# Redesigning a minibinder for a lactococcin 972 family bacteriocin

The target is a lactococcin 972 family bacteriocin from Spongiactinospora rosea.

Target sequence: MITMAAVLVGVQTGPASAATYPVQLWMDKGSYNVGEYPYYSVTGPPYTPIYWSSTRDGSSTGEEDAYYGHRTDAHGNWTSFGGVWTSSHVGTWSKIAKLNGITATAYFSVC

Starting binder sequence: SEEEEEEELSEEELEELEEDEELFEVRIDARLRGPDGSEGRQEITAPRVTIAFAKRMLRMMRRTARRRGLTLEATIRLRRRRRQ

Folding the sequences together gives this model.
Amino acid sequence: MITMAAVLVGVQTGPASAATYPVQLWMDKGSYNVGEYPYYSVTGPPYTPIYWSSTRDGSSTGEEDAYYGHRTDAHGNWTSFGGVWTSSHVGTWSKIAKLNGITATAYFSVC
Amino acid sequence: SEEEEEEELSEEELEELEEDEELFEVRIDARLRGPDGSEGRQEITAPRVTIAFAKRMLRMMRRTARRRGLTLEATIRLRRRRRQ
């Protein structure tokens, strides 16, 4: 099953609700093997930049509030596959999405 | 004399709190279980939000879990944010 690509960006949609939207990050698995791809699903305020951070084995991976041009769409959603896991990625991870200062963290392992 | 305390609440306890304009740092730590016994964990942290916002956070997590057929149990932690 192949899923969707990244979505485009837009302007703020609602006056009173944009700053108060909850944020979620879902990953498709709690554990991955080397050679697999993660699938990320983000929900939050519409048209909002997503900043990424991650840790492995309790330490920063060097991904710290990184911006890759990812934004939620008009419905507050963003989904995409990530890069393939290699042997250098093995460990216990957290992946953090931050939208408007609200963070959502998913925990998983790569084996 | 310090106000560094963190309150830990069940989902029900959060829903019963009165809503006002007081701001908190909120963390929701959710444990998710699939029908096959698989387990997941998600944590959401919001740095300056009202109780009403925290309730919306929890309700969104519940709705998402329900759509995906997952069982969700959450613990909510509130830390009072002082007004400066």

All structures and outcomes here are computed predictions, and none has been tested at the bench.

## 1. Arginine 41 to aspartate

The first mutant reverses the charge of Arg41, on the binder's third strand. The starting design, our first incumbent, has no reliable placement on the target, so the arginine's contacts are unknown. The predicted verdict: an impaired binder. The mutant cannot be placed reliably either, leaving no contacts to explain the loss.

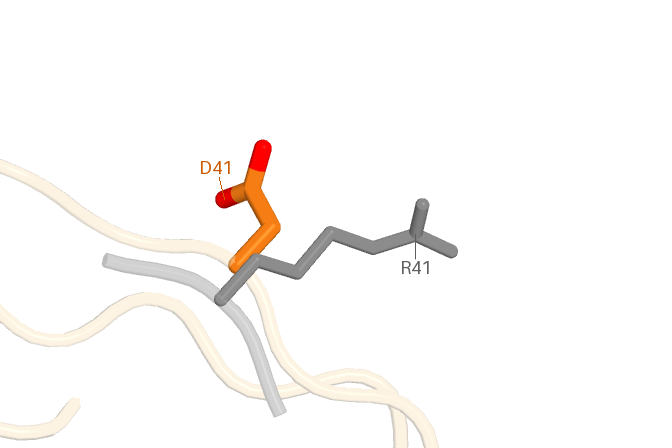
Arginine 41 to aspartate, with the old binder overlaid on the new pose, the old side chain gray and the new orange; target residues, otherwise blue, are too distant to draw. In every panel, a dashed line is a polar contact in that particular model; the description keeps to bonds found in a majority of the models.

## 2. Arginine 41 to valine, glutamate 43 to aspartate

Both changes fall on the third strand, where neither old residue has known partners. The binder bearing them is predicted to engage the target less tightly than the incumbent does. Its position remains uncertain, and the two effects cannot be separated.

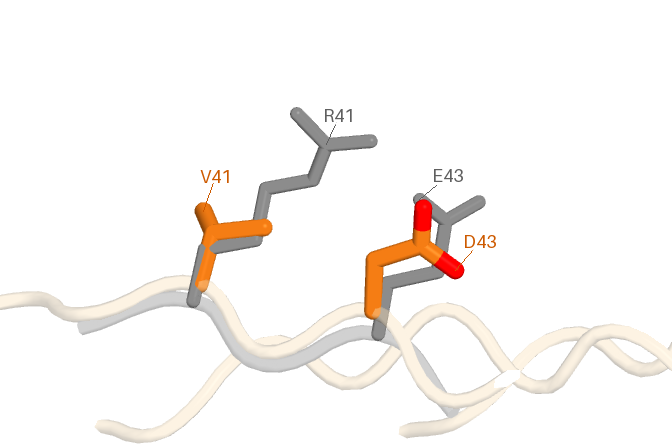
Arginine 41 to valine and glutamate 43 to aspartate, with the old binder overlaid on the new pose and no target residue near enough to draw.

## 3. Glycine 40 to isoleucine

Gly40, on the same binder strand, has no side chain and no established contacts. For the isoleucine mutant, the predicted affinity improves, and it becomes the incumbent.

The binder now settles into a credible pose, with Ile40 against the target's Lys29. Isoleucine favors strands, so it may steady a backbone that glycine leaves flexible, while offering a nonpolar surface to the lysine's hydrocarbon stem.

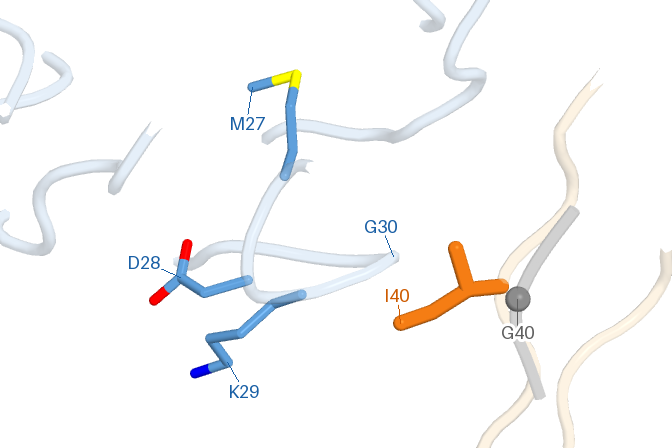
Glycine 40 to isoleucine, beside target residues Met27, Asp28, Lys29 and Gly30.

## 4. Arginine 41 to alanine

In the incumbent, Arg41 lies against the target's Tyr107, and their backbones share a hydrogen bond. Bearing alanine here, the binder is expected to bind less strongly, so arginine stays.

Ala41 keeps both interactions, and the binder's Arg68 gains a hydrogen bond to the target's Ser41, so the contacts alone do not explain the decline. Perhaps a methyl group covers the tyrosine ring less well than arginine can.

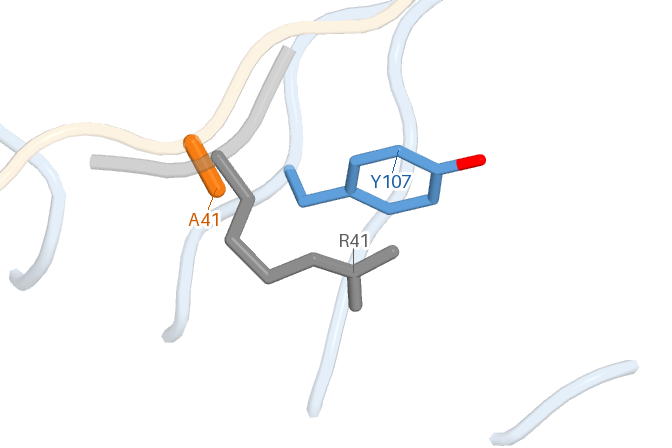
Arginine 41 to alanine, with the target's Tyr107.

## 5. Isoleucine 44 to tryptophan

Farther along the binder's third strand, Ile44 rests on the target's Ala104. Next to the incumbent, the tryptophan mutant is predicted to bind far worse, and it is dropped. It no longer has a dependable placement on the target. The likely reason is that the large, rigid indole does not fit the space isoleucine occupies.

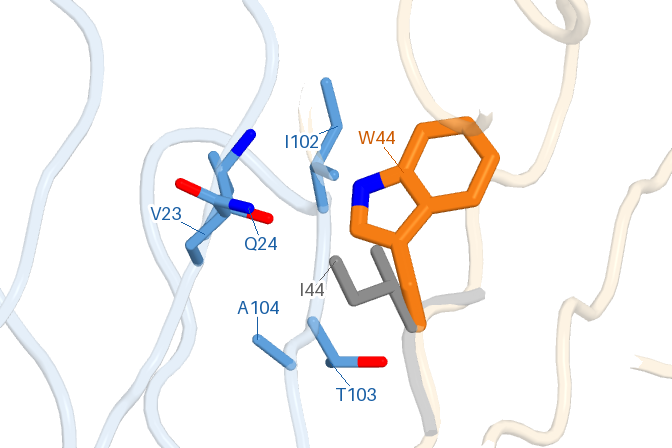
Isoleucine 44 to tryptophan, among target residues Val23, Gln24, Ile102, Thr103 and Ala104.

## 6. Leucine 32 to phenylalanine, methionine 60 to leucine

Leu32, on the binder's second strand, touches the target's Trp26. Met60, on its second helix, meets the target's Pro22, Val23 and Gln24. In the prediction, this mutant engages the target far more strongly than the incumbent does, and both changes are carried forward.

Phe32 still meets Trp26, while Leu60 keeps Pro22 and Gln24 and trades Val23 for the target's Thr43. An aromatic ring may suit the tryptophan better, and leucine has less flexibility to lose on binding than methionine, but neither change can be credited alone.

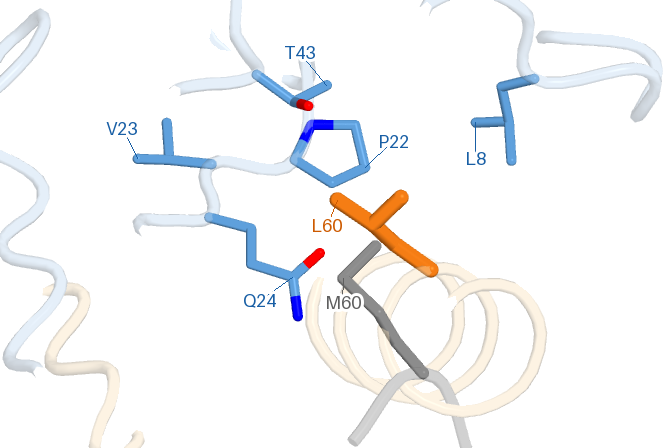
Methionine 60 to leucine, with target residues Leu8, Pro22, Val23, Gln24 and Thr43.

## 7. Arginine 41 to phenylalanine, proline 47 to histidine

The binder's Arg41 pairs with the target's Tyr107, while Pro47, in the loop after the third strand, sits against the target's Gly101. The predicted verdict: a greatly impaired binder, and neither change is kept.

Phe41 preserves the backbone hydrogen bond and the contact with Tyr107, whereas His47 only grazes Gly101. The binder's Ile44 also reaches the target's Gln24. This mutant alone cannot show which change does the damage.

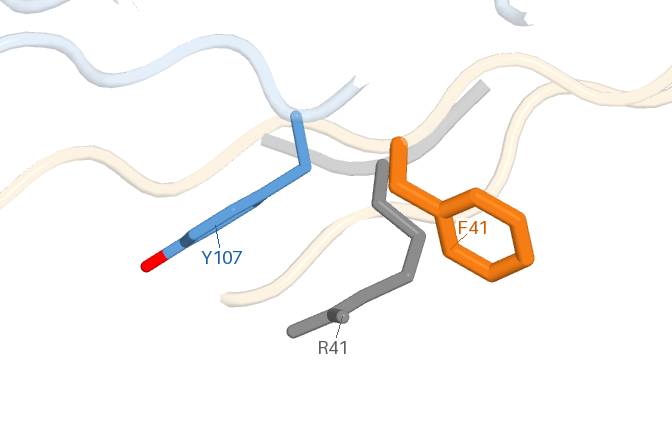
Arginine 41 to phenylalanine, beside the target's Tyr107.

## 8. Glutamine 42 to glycine

From the binder's third strand, Gln42 hydrogen-bonds to the target's Gln24 and Leu25 backbone, and leans on its Trp26. The binder bearing glycine here is modelled to engage the target far less tightly than the incumbent does, so glutamine stays.

Gly42 loses those interactions and merely brushes the target's Thr105, Ala106 and Tyr107. Removing the side chain probably leaves a gap and unpartnered polar groups, and may loosen the strand too.

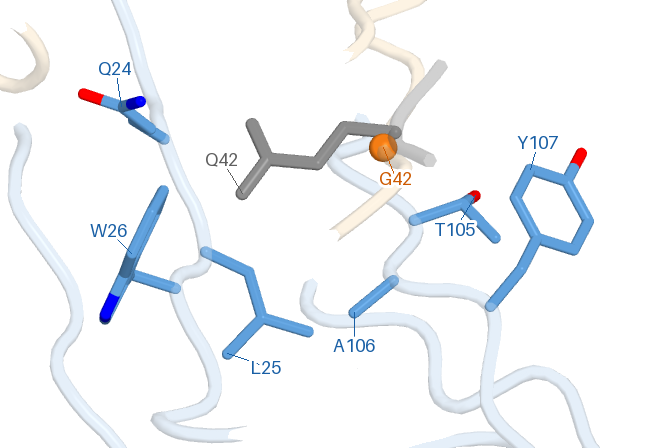
Glutamine 42 to glycine, with target residues Gln24 to Trp26 and Thr105 to Tyr107.

## 9. Arginine 41 to glutamine

This change keeps a polar side chain at the binder's contact with the target's Tyr107, but removes the charge. For this mutant, the computed affinity declines, and the incumbent stands.

Gln41 retains the backbone bond and still lies against the tyrosine. Arginine's length or positive charge, which can interact favorably with an aromatic ring, may be what matters, though the contacts do not establish this.

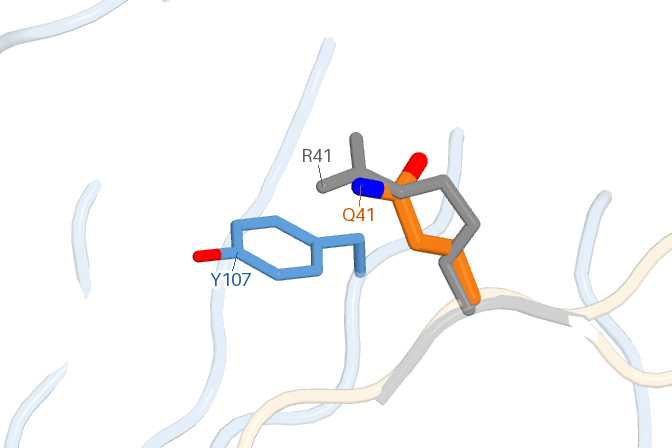
Arginine 41 to glutamine, next to the target's Tyr107.

## 10. Isoleucine 40 to proline, glutamine 42 to phenylalanine

The incumbent's Ile40 touches the target's Trp26 and Lys29, and its Gln42 engages the target's Gln24, Leu25 and Trp26. Bearing both changes, the binder is predicted to bind less strongly, and the pair is discarded.

Pro40 only skims the target's Gly30. Phe42 nestles against the target's Leu25, Trp26 and Ala106, but cannot make glutamine's hydrogen bonds. Either loss could contribute, as could proline's tendency to disrupt strands.

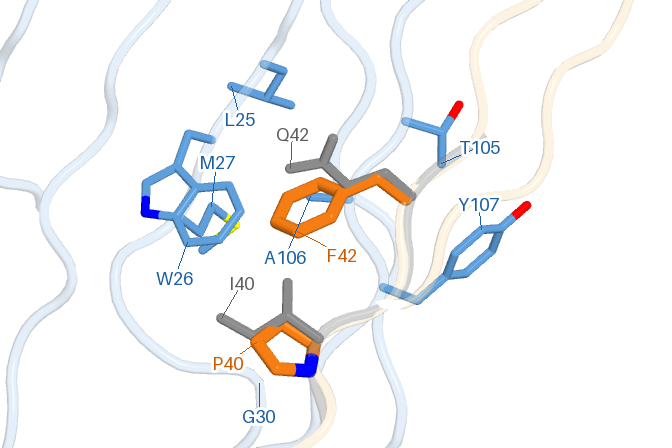
Isoleucine 40 to proline and glutamine 42 to phenylalanine, with target residues including Leu25, Trp26, Gly30 and Ala106.

## 11. Proline 47 to histidine

Here the binder's Pro47, which rests on the target's Gly101, changes by itself. Next to the incumbent, the mutant is predicted to bind about equally well, and proline is retained.

His47 makes only glancing contact with Gly101, so a snug fit here seems dispensable. This also points to phenylalanine at binder position 41 as the likely main cause of the large loss in mutant 7.

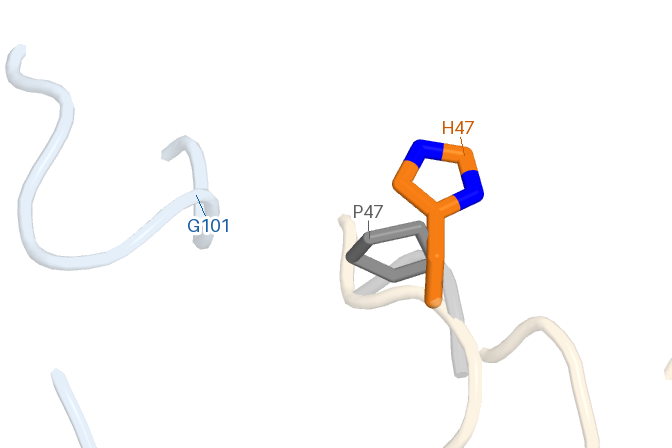
Proline 47 to histidine, beside the target's Gly101.

## 12. Isoleucine 40 to lysine

The binder's Ile40 presents a nonpolar surface to the target's Trp26 and Lys29. In the prediction, the lysine mutant engages the target less strongly than the incumbent does, so isoleucine stays.

Lys40 keeps both neighbors and adds a hydrogen bond to the backbone of the target's Asp28. That bond may not repay the cost of placing like charges together and giving up a branched, strand-favoring residue.

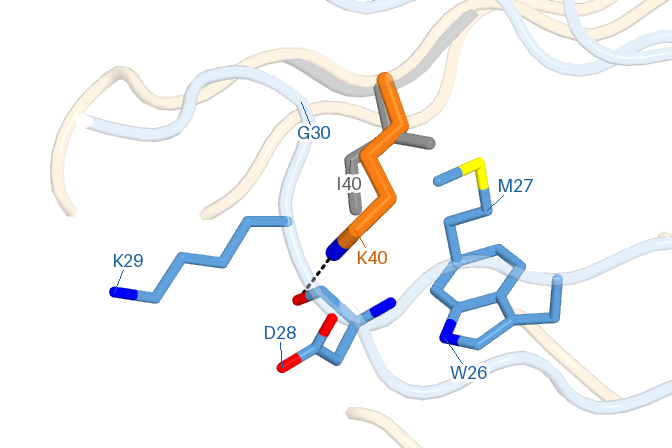
Isoleucine 40 to lysine, with target residues Trp26 through Gly30.

## 13. Isoleucine 44 to valine

This change shortens the binder's Ile44, which sits on the target's Ala104, by one carbon. The predicted affinity improves, making this mutant the incumbent.

Val44 still meets Ala104. Elsewhere, the binder's Leu60 gains contact with the target's Val23, while the binder's Glu43 loses a hydrogen bond to the target's Tyr107. Together with the tryptophan result, this suggests a tight space where a smaller side chain lets the surfaces seat more closely.

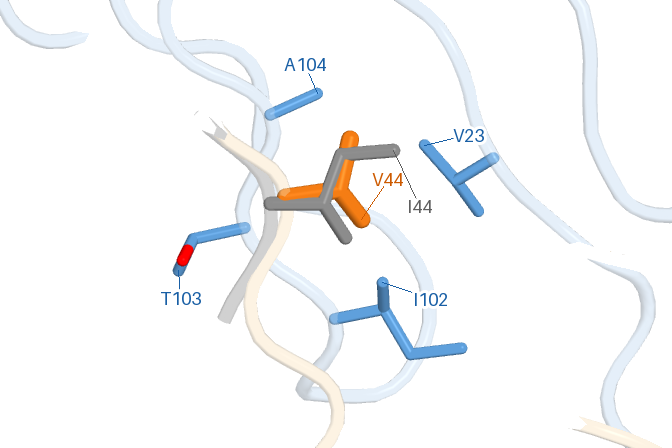
Isoleucine 44 to valine, among target residues Val23, Ile102, Thr103 and Ala104.

## 14. Arginine 41 to alanine, leucine 60 to tyrosine

The binder's Arg41 lies on the target's Tyr107, and its Leu60 covers the target's Pro22, Val23, Gln24 and Thr43. The predicted verdict: an impaired binder, leaving the incumbent in place.

Ala41 keeps the Tyr107 interactions. Tyr60 loses Val23 but adds a hydrogen bond to Thr43, and the binder's Glu43 regains its bond to Tyr107. Alanine alone was unfavorable in mutant 4, so the tyrosine's own effect remains unclear.

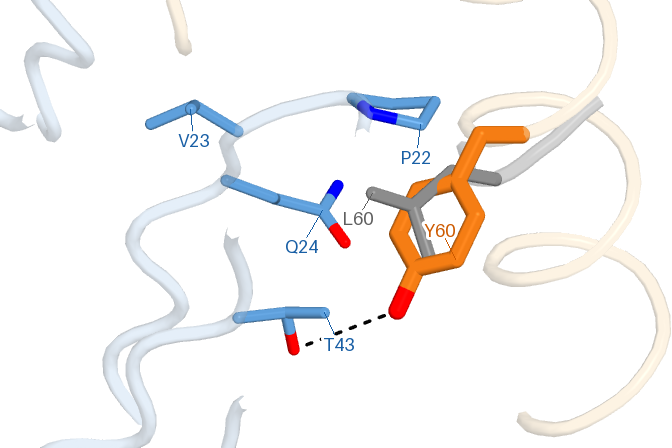
Leucine 60 to tyrosine, with target residues Pro22, Val23, Gln24 and Thr43.

## 15. Arginine 63 to histidine

Arg63, on the binder's second helix, has no lasting contact with the target. The binder bearing histidine is expected to engage the target about as tightly as the incumbent does, and the change is not adopted. His63 finds no consistent partner either, which probably explains the indifference.

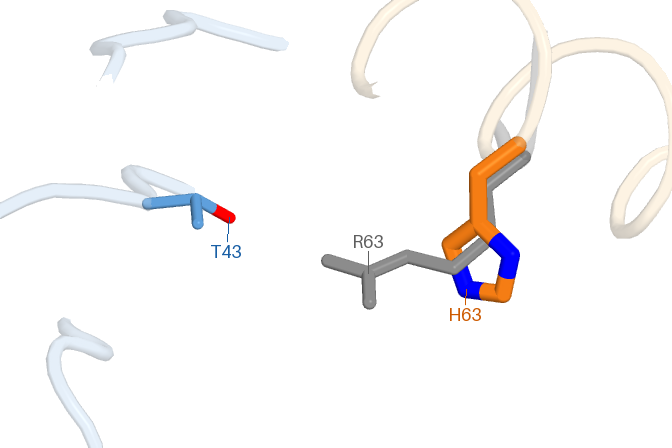
Arginine 63 to histidine, with the target's Thr43.

## 16. Glutamate 43 to aspartate

On the binder's third strand, Glu43 pairs backbone to backbone with the target's Thr105. Bearing the shorter aspartate, the binder is predicted to bind with roughly unchanged strength, so glutamate stays.

Asp43 keeps that pairing, and also touches and hydrogen-bonds to the target's Tyr107. The binder's Gln42 shifts its packing from the target's Trp26 to Gln24. These differences may cancel, or the backbone bond may matter more than the choice of acid.

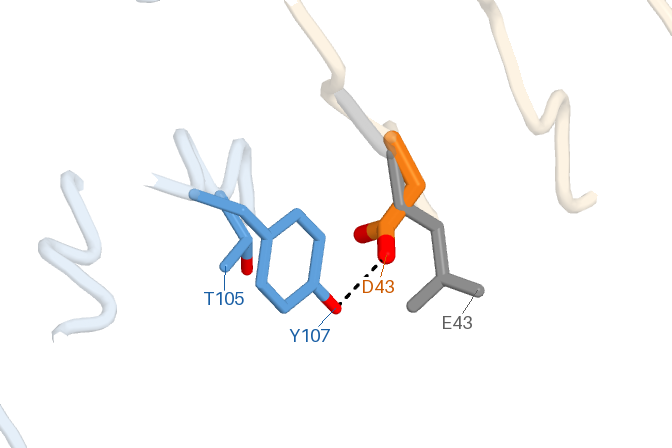
Glutamate 43 to aspartate, beside target residues Thr105 and Tyr107.

## What this target wants from a binder

The best design is mutant 13, predicted to bind far better than the start. It carries leucine 32 to phenylalanine, glycine 40 to isoleucine, isoleucine 44 to valine and methionine 60 to leucine.

Final binder sequence: SEEEEEEELSEEELEELEEDEELFEVRIDARFRGPDGSEIRQEVTAPRVTIAFAKRMLRLMRRTARRRGLTLEATIRLRRRRRQ

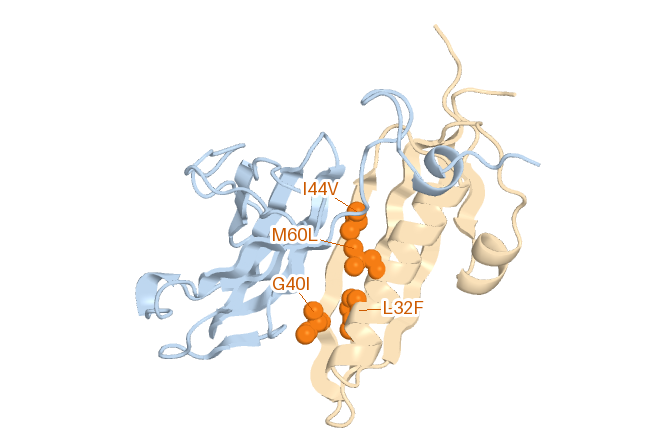
The final complex, with the target pale blue, the binder pale orange and side chains that differ from the start as orange spheres.

The predictions favor a binder strand that pairs with the target's own: binder residues 41, 43 and 45 make backbone hydrogen bonds to the target's Tyr107, Thr105 and Thr103. Along this binder strand, they favor branched, nonpolar isoleucine at 40, long and positive arginine at 41, hydrogen-bonding glutamine at 42 and compact valine at 44.

Beside the strand, the target's Trp26 is surrounded by the binder's Phe32, Ile40, Gln42, Thr64, Arg68 and Leu70, while the target's Pro22 meets the binder's Phe53, Arg56 and Leu60. Aromatic Phe32 and aliphatic Leu60 are favored as a pair. Binder positions 43, 47 and 63 tolerate the single changes tried.

The predictions argue against bulk at binder position 44, lysine at 40, stripping the side chain from 42 and every tried replacement of Arg41. Extra hydrogen bonds are no guarantee of progress: several mutants gain one and still have weaker predicted binding.